# Reading a Brix-domain surface: greasy patches in a ring of positive charge

This target asks a binder to solve two problems at once. Its binding site is rich in lysine and arginine, which favor acidic partners, but among those charges lie aromatic and aliphatic patches that favor greasy ones. A good binder has to put each kind of side chain in the right place.

The target is a probable Brix domain-containing ribosomal biogenesis protein from the archaeon Candidatus Bathyarchaeota, and the sequence below may be only one domain of it. Proteins of the Brix family help assemble ribosomes. The binder is a minibinder of 63 residues. Every structure and every binding effect described here is computed, not measured in a laboratory.

Target sequence: MAKELREEYNRVLITTSHRPSRRVRSFINDLKLVIPDAIKVNRGKMGLHDVMATALENRCNRIVIVSRWRGNPGKMCFYKLSSNNTYIQIDPVVYISSVKLAREVKDRIYFKPKEAIMDINSNNKALVDFGNMLSKALNIKEWSQTDLYVKVKIKESQKFFCTILFVKNNTNTLCGPIINVKHICRLKN

Starting binder sequence: MSDDDDFLNKEFLSEAVGTAEEAKKEFKKLVKDGKLYPGPDFKVESMSDKELILFMKEVLSYQ

Here is the predicted structure of the unmutated complex.
């Protein structure tokens, strides 16, 4: 019973804090397009319990909540479906320095992936740890059976903790937003 | 609204850290313990005392 429900629960619900800015709304639209099996819901007046009920109803095993900071996407929090059909917060909490929306990315293409894979090309353990946390948070895989995948790249940065890029399969062609991560925080065990 | 995914309970915020010096201590402890991963050029001394205290109050709420 529980195994069958978890196997059927493969979507990612993406929503916002209350009263999101236009820029936050654009950012979650961009995320929805590059994260496979993502659905977007408007936060409206929903409390967290309502968001979780919506996620369960839509067979989501993950939730992403994007919070506003001074009119921009500022923070991302992640939740997973547990064995008790409840959602618990998981690592990491991501603090965002800035984003470049997909429409602002030069030479960006539109590409709707079937799968996402993680690309961490770094000897930096903190970036590898982050990539592993993000993979669990967003159902990102290590390998794809098809060429219909987006590669999530965790790029080392001199200024930021890292930059997250979305590229089409084995190309260097950008197909989503650019996310400059300021720092990340882990939760208490 | 003023509660844009409120970062912390106000009671907890007021009790966690009260000074910039306390906030700097907690920042260093969390980095050492692998609980906080700052960017390469992120420096606590470049933040105002108010910003640092509020930031650490929120981060500590996840601990």
């Amino acid at each position: 019973m529980a195994k069958e429900l978890r196997e059927e629960y493969n979507r990612v619900l993406i929503t916002t804090s209350h009263r999101p800015s236009r820029r936050v709304r654009s950012f979650i639209n961009d995320l929805k397009l590059v994260i496979p099996d993502a659905i977007k819901v408007n936060r409206g007046k929903m409390g967290l319990h309502d968001v979780m009920a919506t996620a369960l109803e839509n067979r989501c095993n993950r939730i992403v909540i994007v919070s506003r900071w001074r009119g921009n996407p500022g923070k991302m929090c992640f939740y997973k479906l547990s064995s008790n059909n409840t959602y618990i917060q998981i690592d990491p909490v991501v603090y965002i320095s800035s984003v470049k929306l997909a429409r602002e990315v030069k030479d960006r293409i539109y590409f709707k992936p079937k799968e996402a894979i993680m690309d961490i090309n770094s000897n930096n353990k903190a970036l590898v740890d982050f990539g592993n946390m993000l993979s669990k948070a967003l159902n990102i895989k290590e390998w794809s059976q098809t060429d219909l995948y987006v590669k999530v790249k965790i790029k080392e940065s001199q200024k930021f903790f890292c930059t997250i890029l979305f590229v089409k399969n084995n190309t260097n062609t950008l197909c989503g937003p650019i996310i400059n991560v300021k720092h990340i925080c882990r939760l208490k065990n | 609204m003023s509660d844009d995914d409120d970062f912390l309970n106000k009671e907890f915020l007021s009790e966690a850290v009260g000074t910039a010096e306390e906030a700097k201590k907690e920042f260093k402890k969390l980095v050492k313990d692998g609980k906080l991963y700052p960017g390469p050029d992120f420096k606590v001394e470049s933040m105002s005392d108010k910003e640092l205290i509020l930031f650490m109050k929120e981060v500590l709420s996840y601990q």

In the starting model, the binder's loop from K35 to P40 lies along the target's strand and loop residues K182 to R186. Y37 is its centerpiece, packing among A126, D129, M133, F161, I184 and R186. The binder's second helix adds E58, which faces the target's K75 and Y95, and Y62, which reaches V93, C185 and L187. Near the binder's start, D4 forms a salt bridge with the target's R68.

## 1. L36A + G39K

Binding after L36A + G39K is predicted to be far weaker. Both mutations sit in the binder's central loop. In the running best, L36 packs on the target's C185, while G39 forms a backbone-to-backbone hydrogen bond with K182. The mutant has no reliably modelled placement, so its new contacts can't be read. Alanine offers less greasy surface than leucine, and lysine brings positive charge close to K182; either could hurt, and the pair can't be separated. The starting design remains the running best.

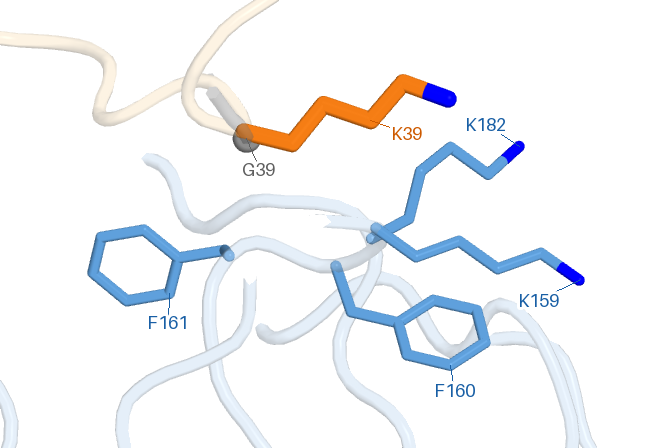
G39K in close-up, with the old side chain gray, the new one orange and target residues K159, F160, F161 and K182 blue. Throughout, dashed lines are the polar contacts of just the one model drawn; the discussion ignores those that don't recur across predictions.

## 2. E58M

Carrying E58M, the complex with the target is predicted to be far less stable than the running best. E58, on the binder's second helix, makes a salt bridge with the target's K75, and it also hydrogen-bonds to and packs on Y95. Methionine is similar in length but has no charge, so the likely loss is the ionic partner for K75. The model gives no dependable position for M58. The mutation is not kept.

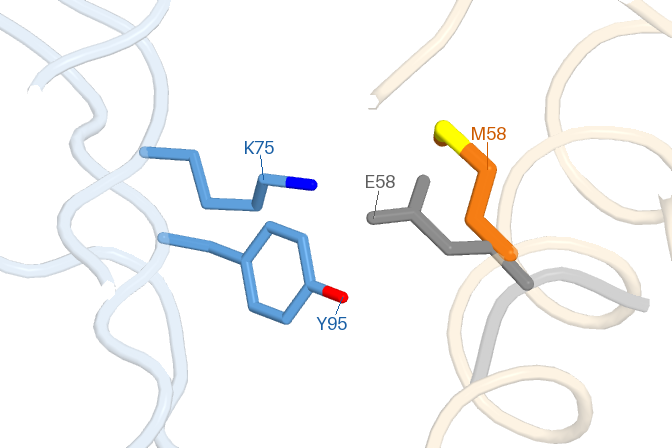
E58M in close-up, beside target residues K75 and Y95.

## 3. E58R

Carrying E58R, the binder is probably a much weaker binder than the running best, according to the prediction. The same glutamate is replaced, this time by a side chain of opposite charge. Where E58 attracts the target's K75, arginine should repel it, which plausibly accounts for the result. Again the modelled pose is too uncertain to show what R58 touches. E58 stays.

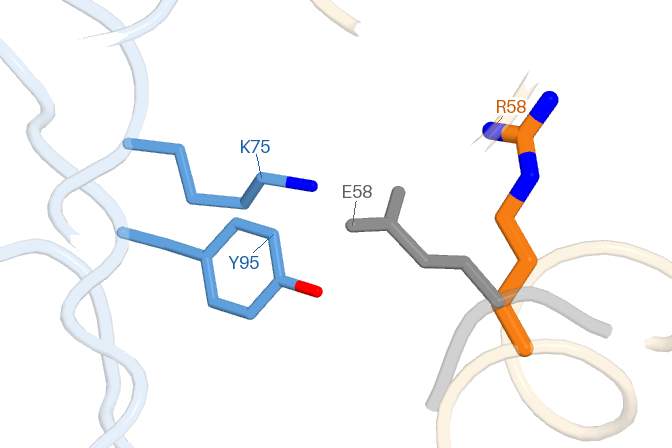
E58R in close-up, beside target residues K75 and Y95.

## 4. Y37E + P40E

Predicted binding of the target by this binder after Y37E + P40E deteriorates sharply. Y37 packs on A126, D129, M133, F161, I184 and R186, hydrogen-bonds to D129, and shares a backbone-to-backbone hydrogen bond with I184. Nearby, P40 packs on Q158 and F160. Glutamate at 37 would lose the aromatic ring and bring negative charge toward D129, a probable source of trouble. No trustworthy pose emerges, and the share owed to P40E is unknown. Neither mutation is carried forward.

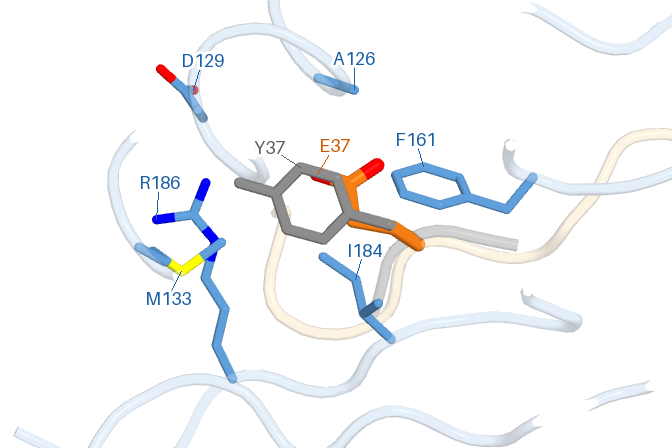
Y37E in close-up, among target residues A126, D129, M133, F161, I184 and R186.

## 5. Y37P

It is binding to the target that is assessed for the Y37P mutant; the mutant is predicted to bind far less strongly than the running best. Here position 37 changes alone. Proline is uncharged, but it has neither tyrosine's aromatic ring nor its hydroxyl, so it can't replace the broad packing or the side-chain hydrogen bond to the target's D129. That is a reasonable explanation, although the mutant's own placement is unresolved. Y37 remains.

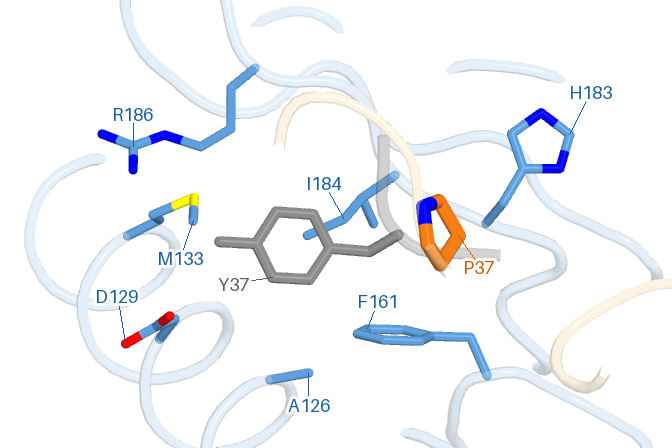
Y37P laid onto the earlier design's pose, with target residues A126, D129, M133, F161, H183, I184 and R186.

## 6. E58K

Binding after E58K is predicted to be weaker. The second helix now points a lysine toward the target's K75, where the glutamate had made a salt bridge. This time the model does show the new residue: K58 only grazes Y95, and both the salt bridge and the hydrogen bond are gone. Two positive charges facing each other probably explain the drop. The running best keeps its glutamate.

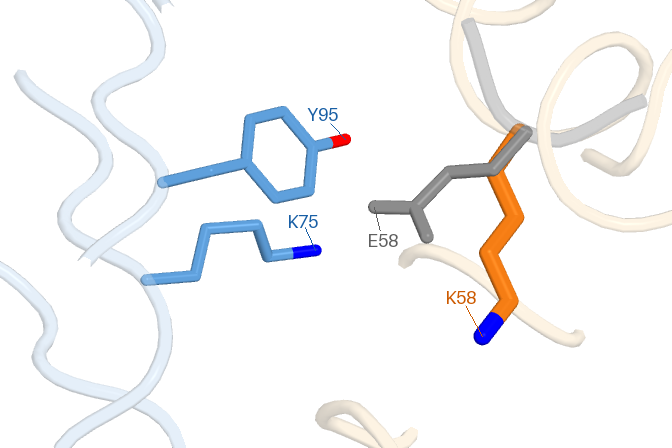
E58K in close-up, beside target residues K75 and Y95.

## 7. E58L

Carrying E58L, the complex with the target is predicted to be far less stable than the running best. Leucine could in principle suit the aromatic face of Y95, but it can't pair with the charge on K75 or replace the hydrogen bond to Y95. Losing those polar contacts is the likeliest cost. With no confident placement for L58, the model can't say whether any packing survives. The mutation is dropped.

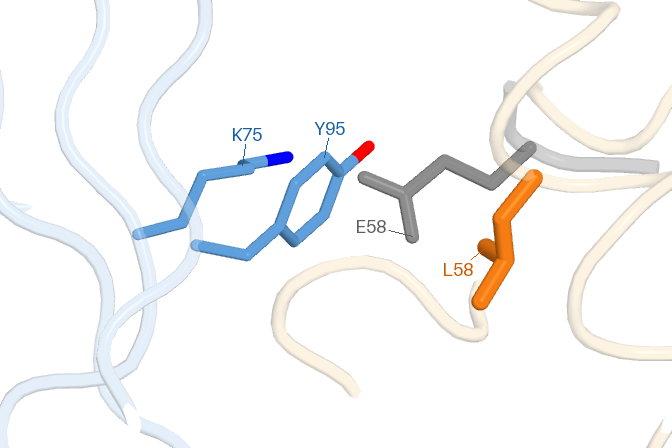
E58L in close-up, beside target residues K75 and Y95.

## 8. D5A

Carrying D5A, the binder is probably no different a binder from the running best, as far as the prediction can tell. D5 lies in the loop at the binder's start and has no lasting contact with the target, and neither does the alanine. That fits the flat result. Elsewhere, the binder's F7 now packs on the target's Y95, but this brings no clear predicted gain. D5A is not adopted.

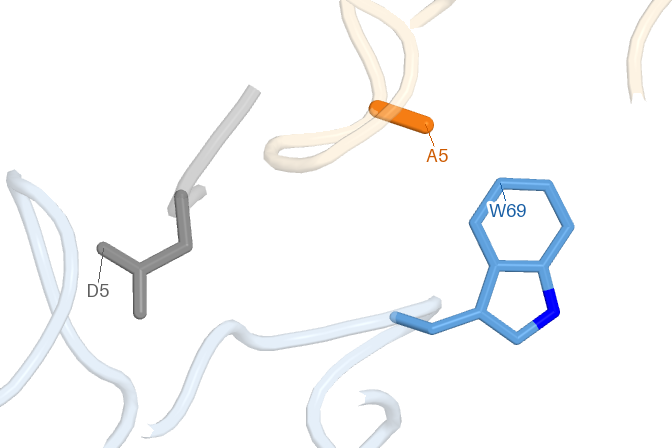
D5A, with the old binder laid onto the new pose, near target residue W69.

## 9. Y62E

Predicted binding of the target by this binder after Y62E deteriorates sharply. Y62, near the end of the second helix, hydrogen-bonds to the target's K75 and packs on V93, C185 and L187; its backbone also bonds with that of K188. An acid might seem welcome beside K75, but glutamate lacks the aromatic ring that covers the greasy neighbors, and that probably matters more. The new pose is not reliable enough to check. Y62 stays.

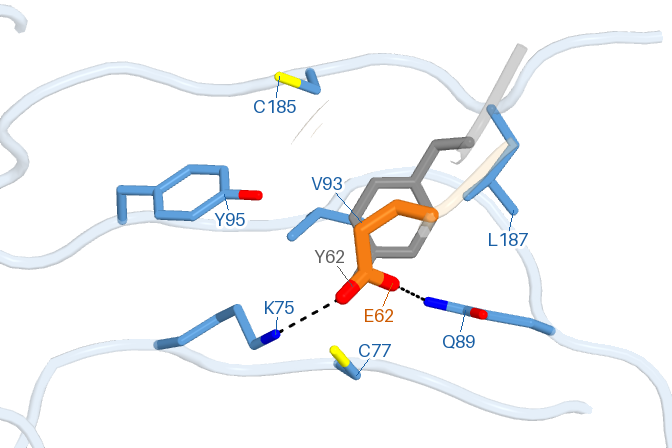
Y62E in close-up, among target residues K75, C77, Q89, V93, Y95, C185 and L187.

## 10. E58G

It is binding to the target that is assessed for the E58G mutant; the mutant is predicted to bind less strongly than the running best. Glycine removes the side chain altogether, and with it the salt bridge to K75 and the hydrogen bond to Y95, leaving only a faint touch on Y95. The binder's Y62 picks up packing on the target's Q89, which apparently doesn't make up for the loss. E58 is retained.

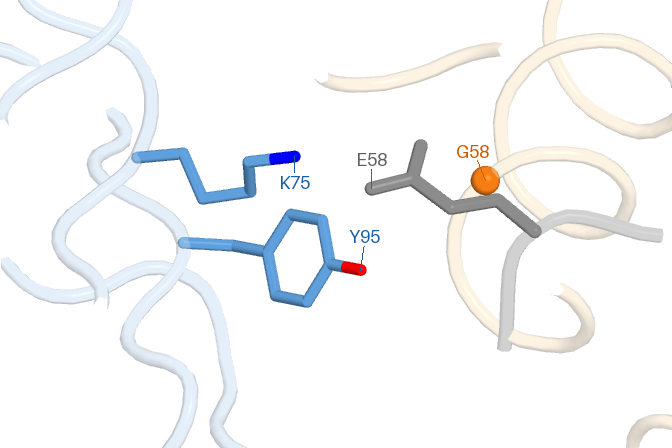
E58G in close-up, beside target residues K75 and Y95.

## 11. G39Y

Binding after G39Y is predicted to be far weaker. In the central loop, G39 contributes a backbone-to-backbone hydrogen bond with K182. Tyrosine gives that up but packs on the target's F160, F161 and H183, so the new residue has plenty of contact. The whole binder shifts in the model, however, and a side chain this bulky may simply not fit without disturbing its surroundings. The glycine is kept.

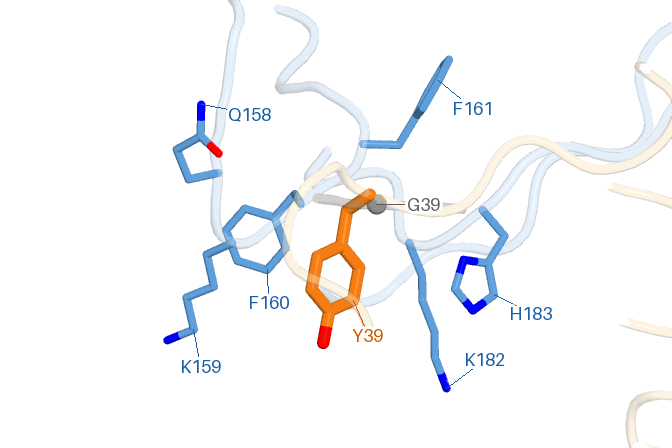
G39Y in close-up, among target residues Q158, K159, F160, F161, K182 and H183.

## 12. P38V

Carrying P38V, the complex with the target is predicted to be far more stable than the running best. In the central loop, P38 makes only slight contact with F161, K182 and H183, whereas V38 packs properly on H183. The binder's F7 also gains packing on the target's Y95, while G39 loses its backbone hydrogen bond with K182. The extra greasy contact probably outweighs that loss. P38V is carried forward in the new running best.

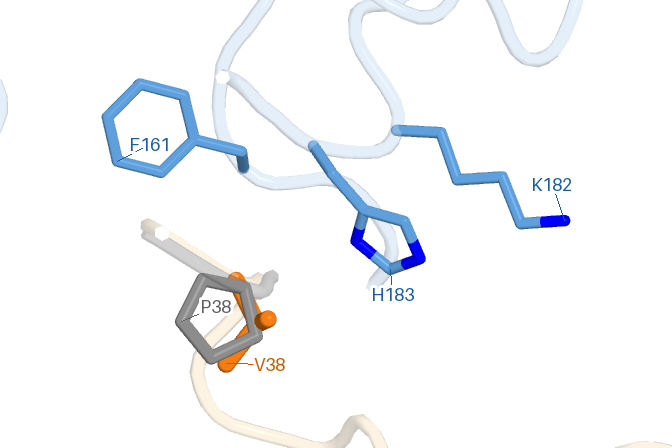
P38V in close-up, beside target residues F161, K182 and H183.

## 13. V38I + V59P

Carrying V38I + V59P, the binder is probably a much weaker binder than the running best, by the model's estimate. V38 packs on the target's H183, and V59, on the second helix, packs on Y95 and C185. Isoleucine is a modest enlargement of valine, while proline is generally a poor fit within a helix, so V59P is the more suspect change. The two were not tested apart, and no firm pose is available. Both valines stay.

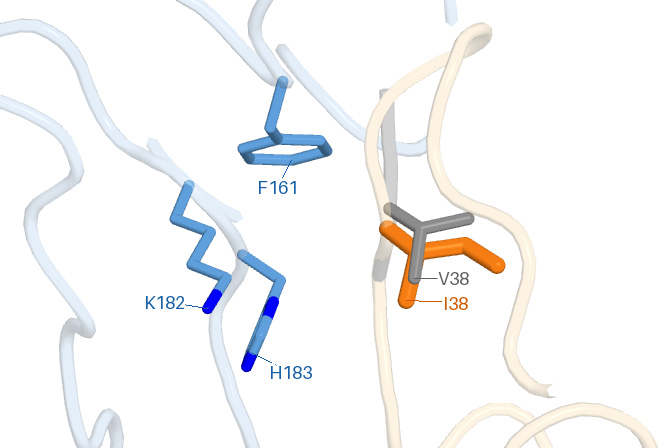
V38I in close-up, beside target residues F161, K182 and H183.

## 14. F42H + Y62I

Predicted binding of the target by this binder after F42H + Y62I deteriorates sharply. F42, in a loop, packs on the target's H183. Y62 packs on V93 and L187 and shares a backbone-to-backbone hydrogen bond with K188. Both mutations remove an aromatic ring of the original size, and histidine is also more polar than phenylalanine. Either loss could be responsible, and the uncertain pose doesn't settle it. The running best is unchanged.

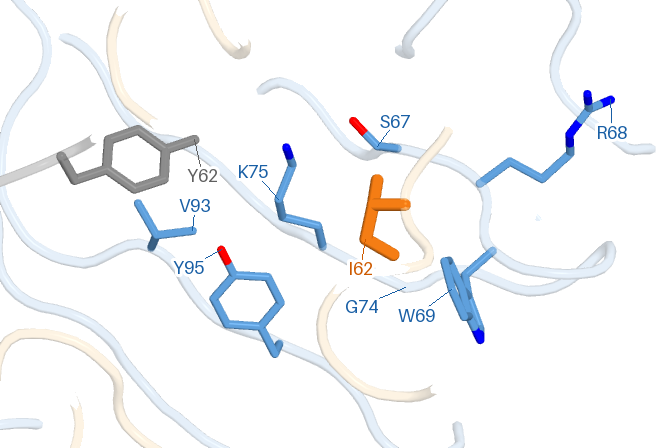
Y62I laid onto the earlier design's pose, with target residues S67, R68, W69, G74, K75, V93 and Y95.

## 15. K10P + A16G

It is binding to the target that is assessed for the K10P + A16G mutant; the mutant is predicted to bind more strongly than the running best. Neither position touches the target steadily, before or after. The changes appear at the binder's start instead: S2 gains a backbone hydrogen bond to R68, D5 packs on R19, and D6 forms a salt bridge with R68. V59 loses its packing on C185. The added acidic contacts with arginines may explain the gain, but not which mutation matters. Both are carried forward.

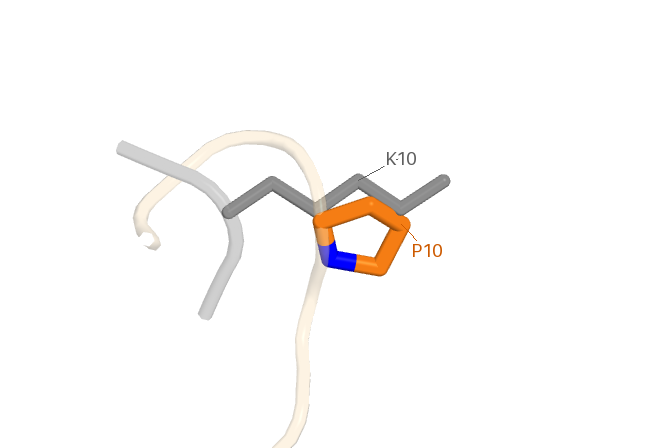
K10P, with the old binder laid onto the new pose and no target residue close enough to be drawn.

## 16. K57R

Binding after K57R is predicted to be stronger. Position 57 is on the second helix, next to the important E58, yet neither lysine nor arginine has a steady contact with the target. The mutation keeps the positive charge, and the contacts offer no explanation for the improvement. K57R joins the running best.

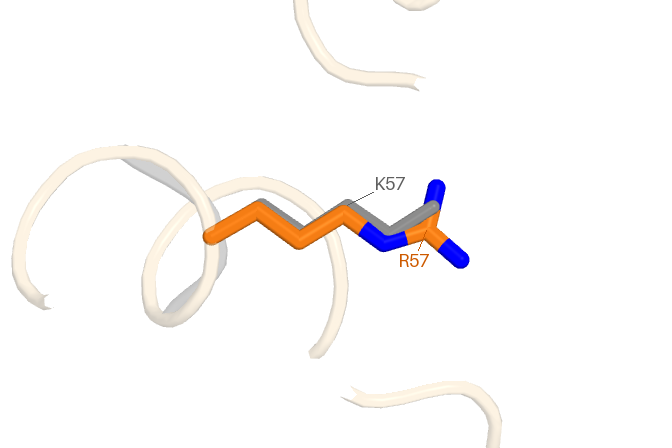
K57R in close-up, with no target residue close enough to be drawn.

## The overall best

The last mutant is the overall best, combining P38V, K10P, A16G and K57R. It is predicted to bind far more strongly than the starting design, with a confidently modelled interface.

Final binder sequence: MSDDDDFLNPEFLSEGVGTAEEAKKEFKKLVKDGKLYVGPDFKVESMSDKELILFMREVLSYQ

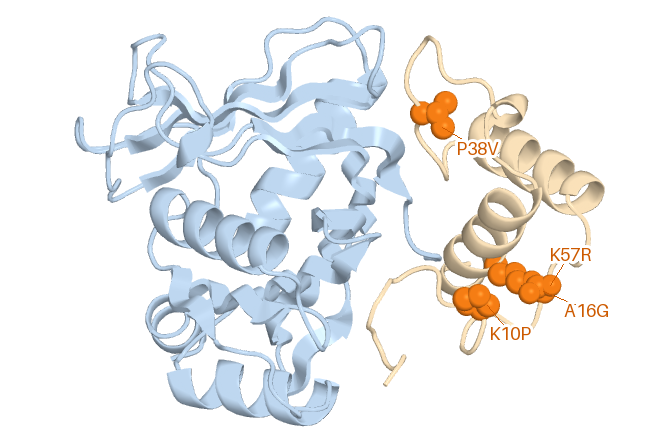
The whole final complex, with the target pale blue, the binder pale orange and the side chains that differ from the start shown as orange spheres.

## What this target wants from a binder

The predictions favor an aromatic residue with a hydroxyl at position 37, where Y37 packs around A126, F161, I184 and R186 and hydrogen-bonds to D129. Proline fails there alone, and glutamate fails alongside P40E.

Position 58 favors glutamate, which pairs with K75 and also meets Y95. Methionine, leucine, glycine, lysine and arginine are all predicted to be worse, so both losing the negative charge and reversing it are best avoided. Position 62 favors tyrosine: an acid alone does badly despite the nearby K75, and isoleucine does badly in company with F42H.

In the central loop, a valine at 38 suits H183, while a tyrosine at 39 is best avoided. Leucine at 36 and phenylalanine at 42 look worth keeping, though their replacements were tested only in pairs. The acidic start of the binder suits R19 and R68, with D6 making the salt bridge in the final model; D5 seemed dispensable in the starting design and was not retested later.

Finally, K10P + A16G and K57R show that predicted gains can come from positions that never touch the target, where contacts alone give little guidance.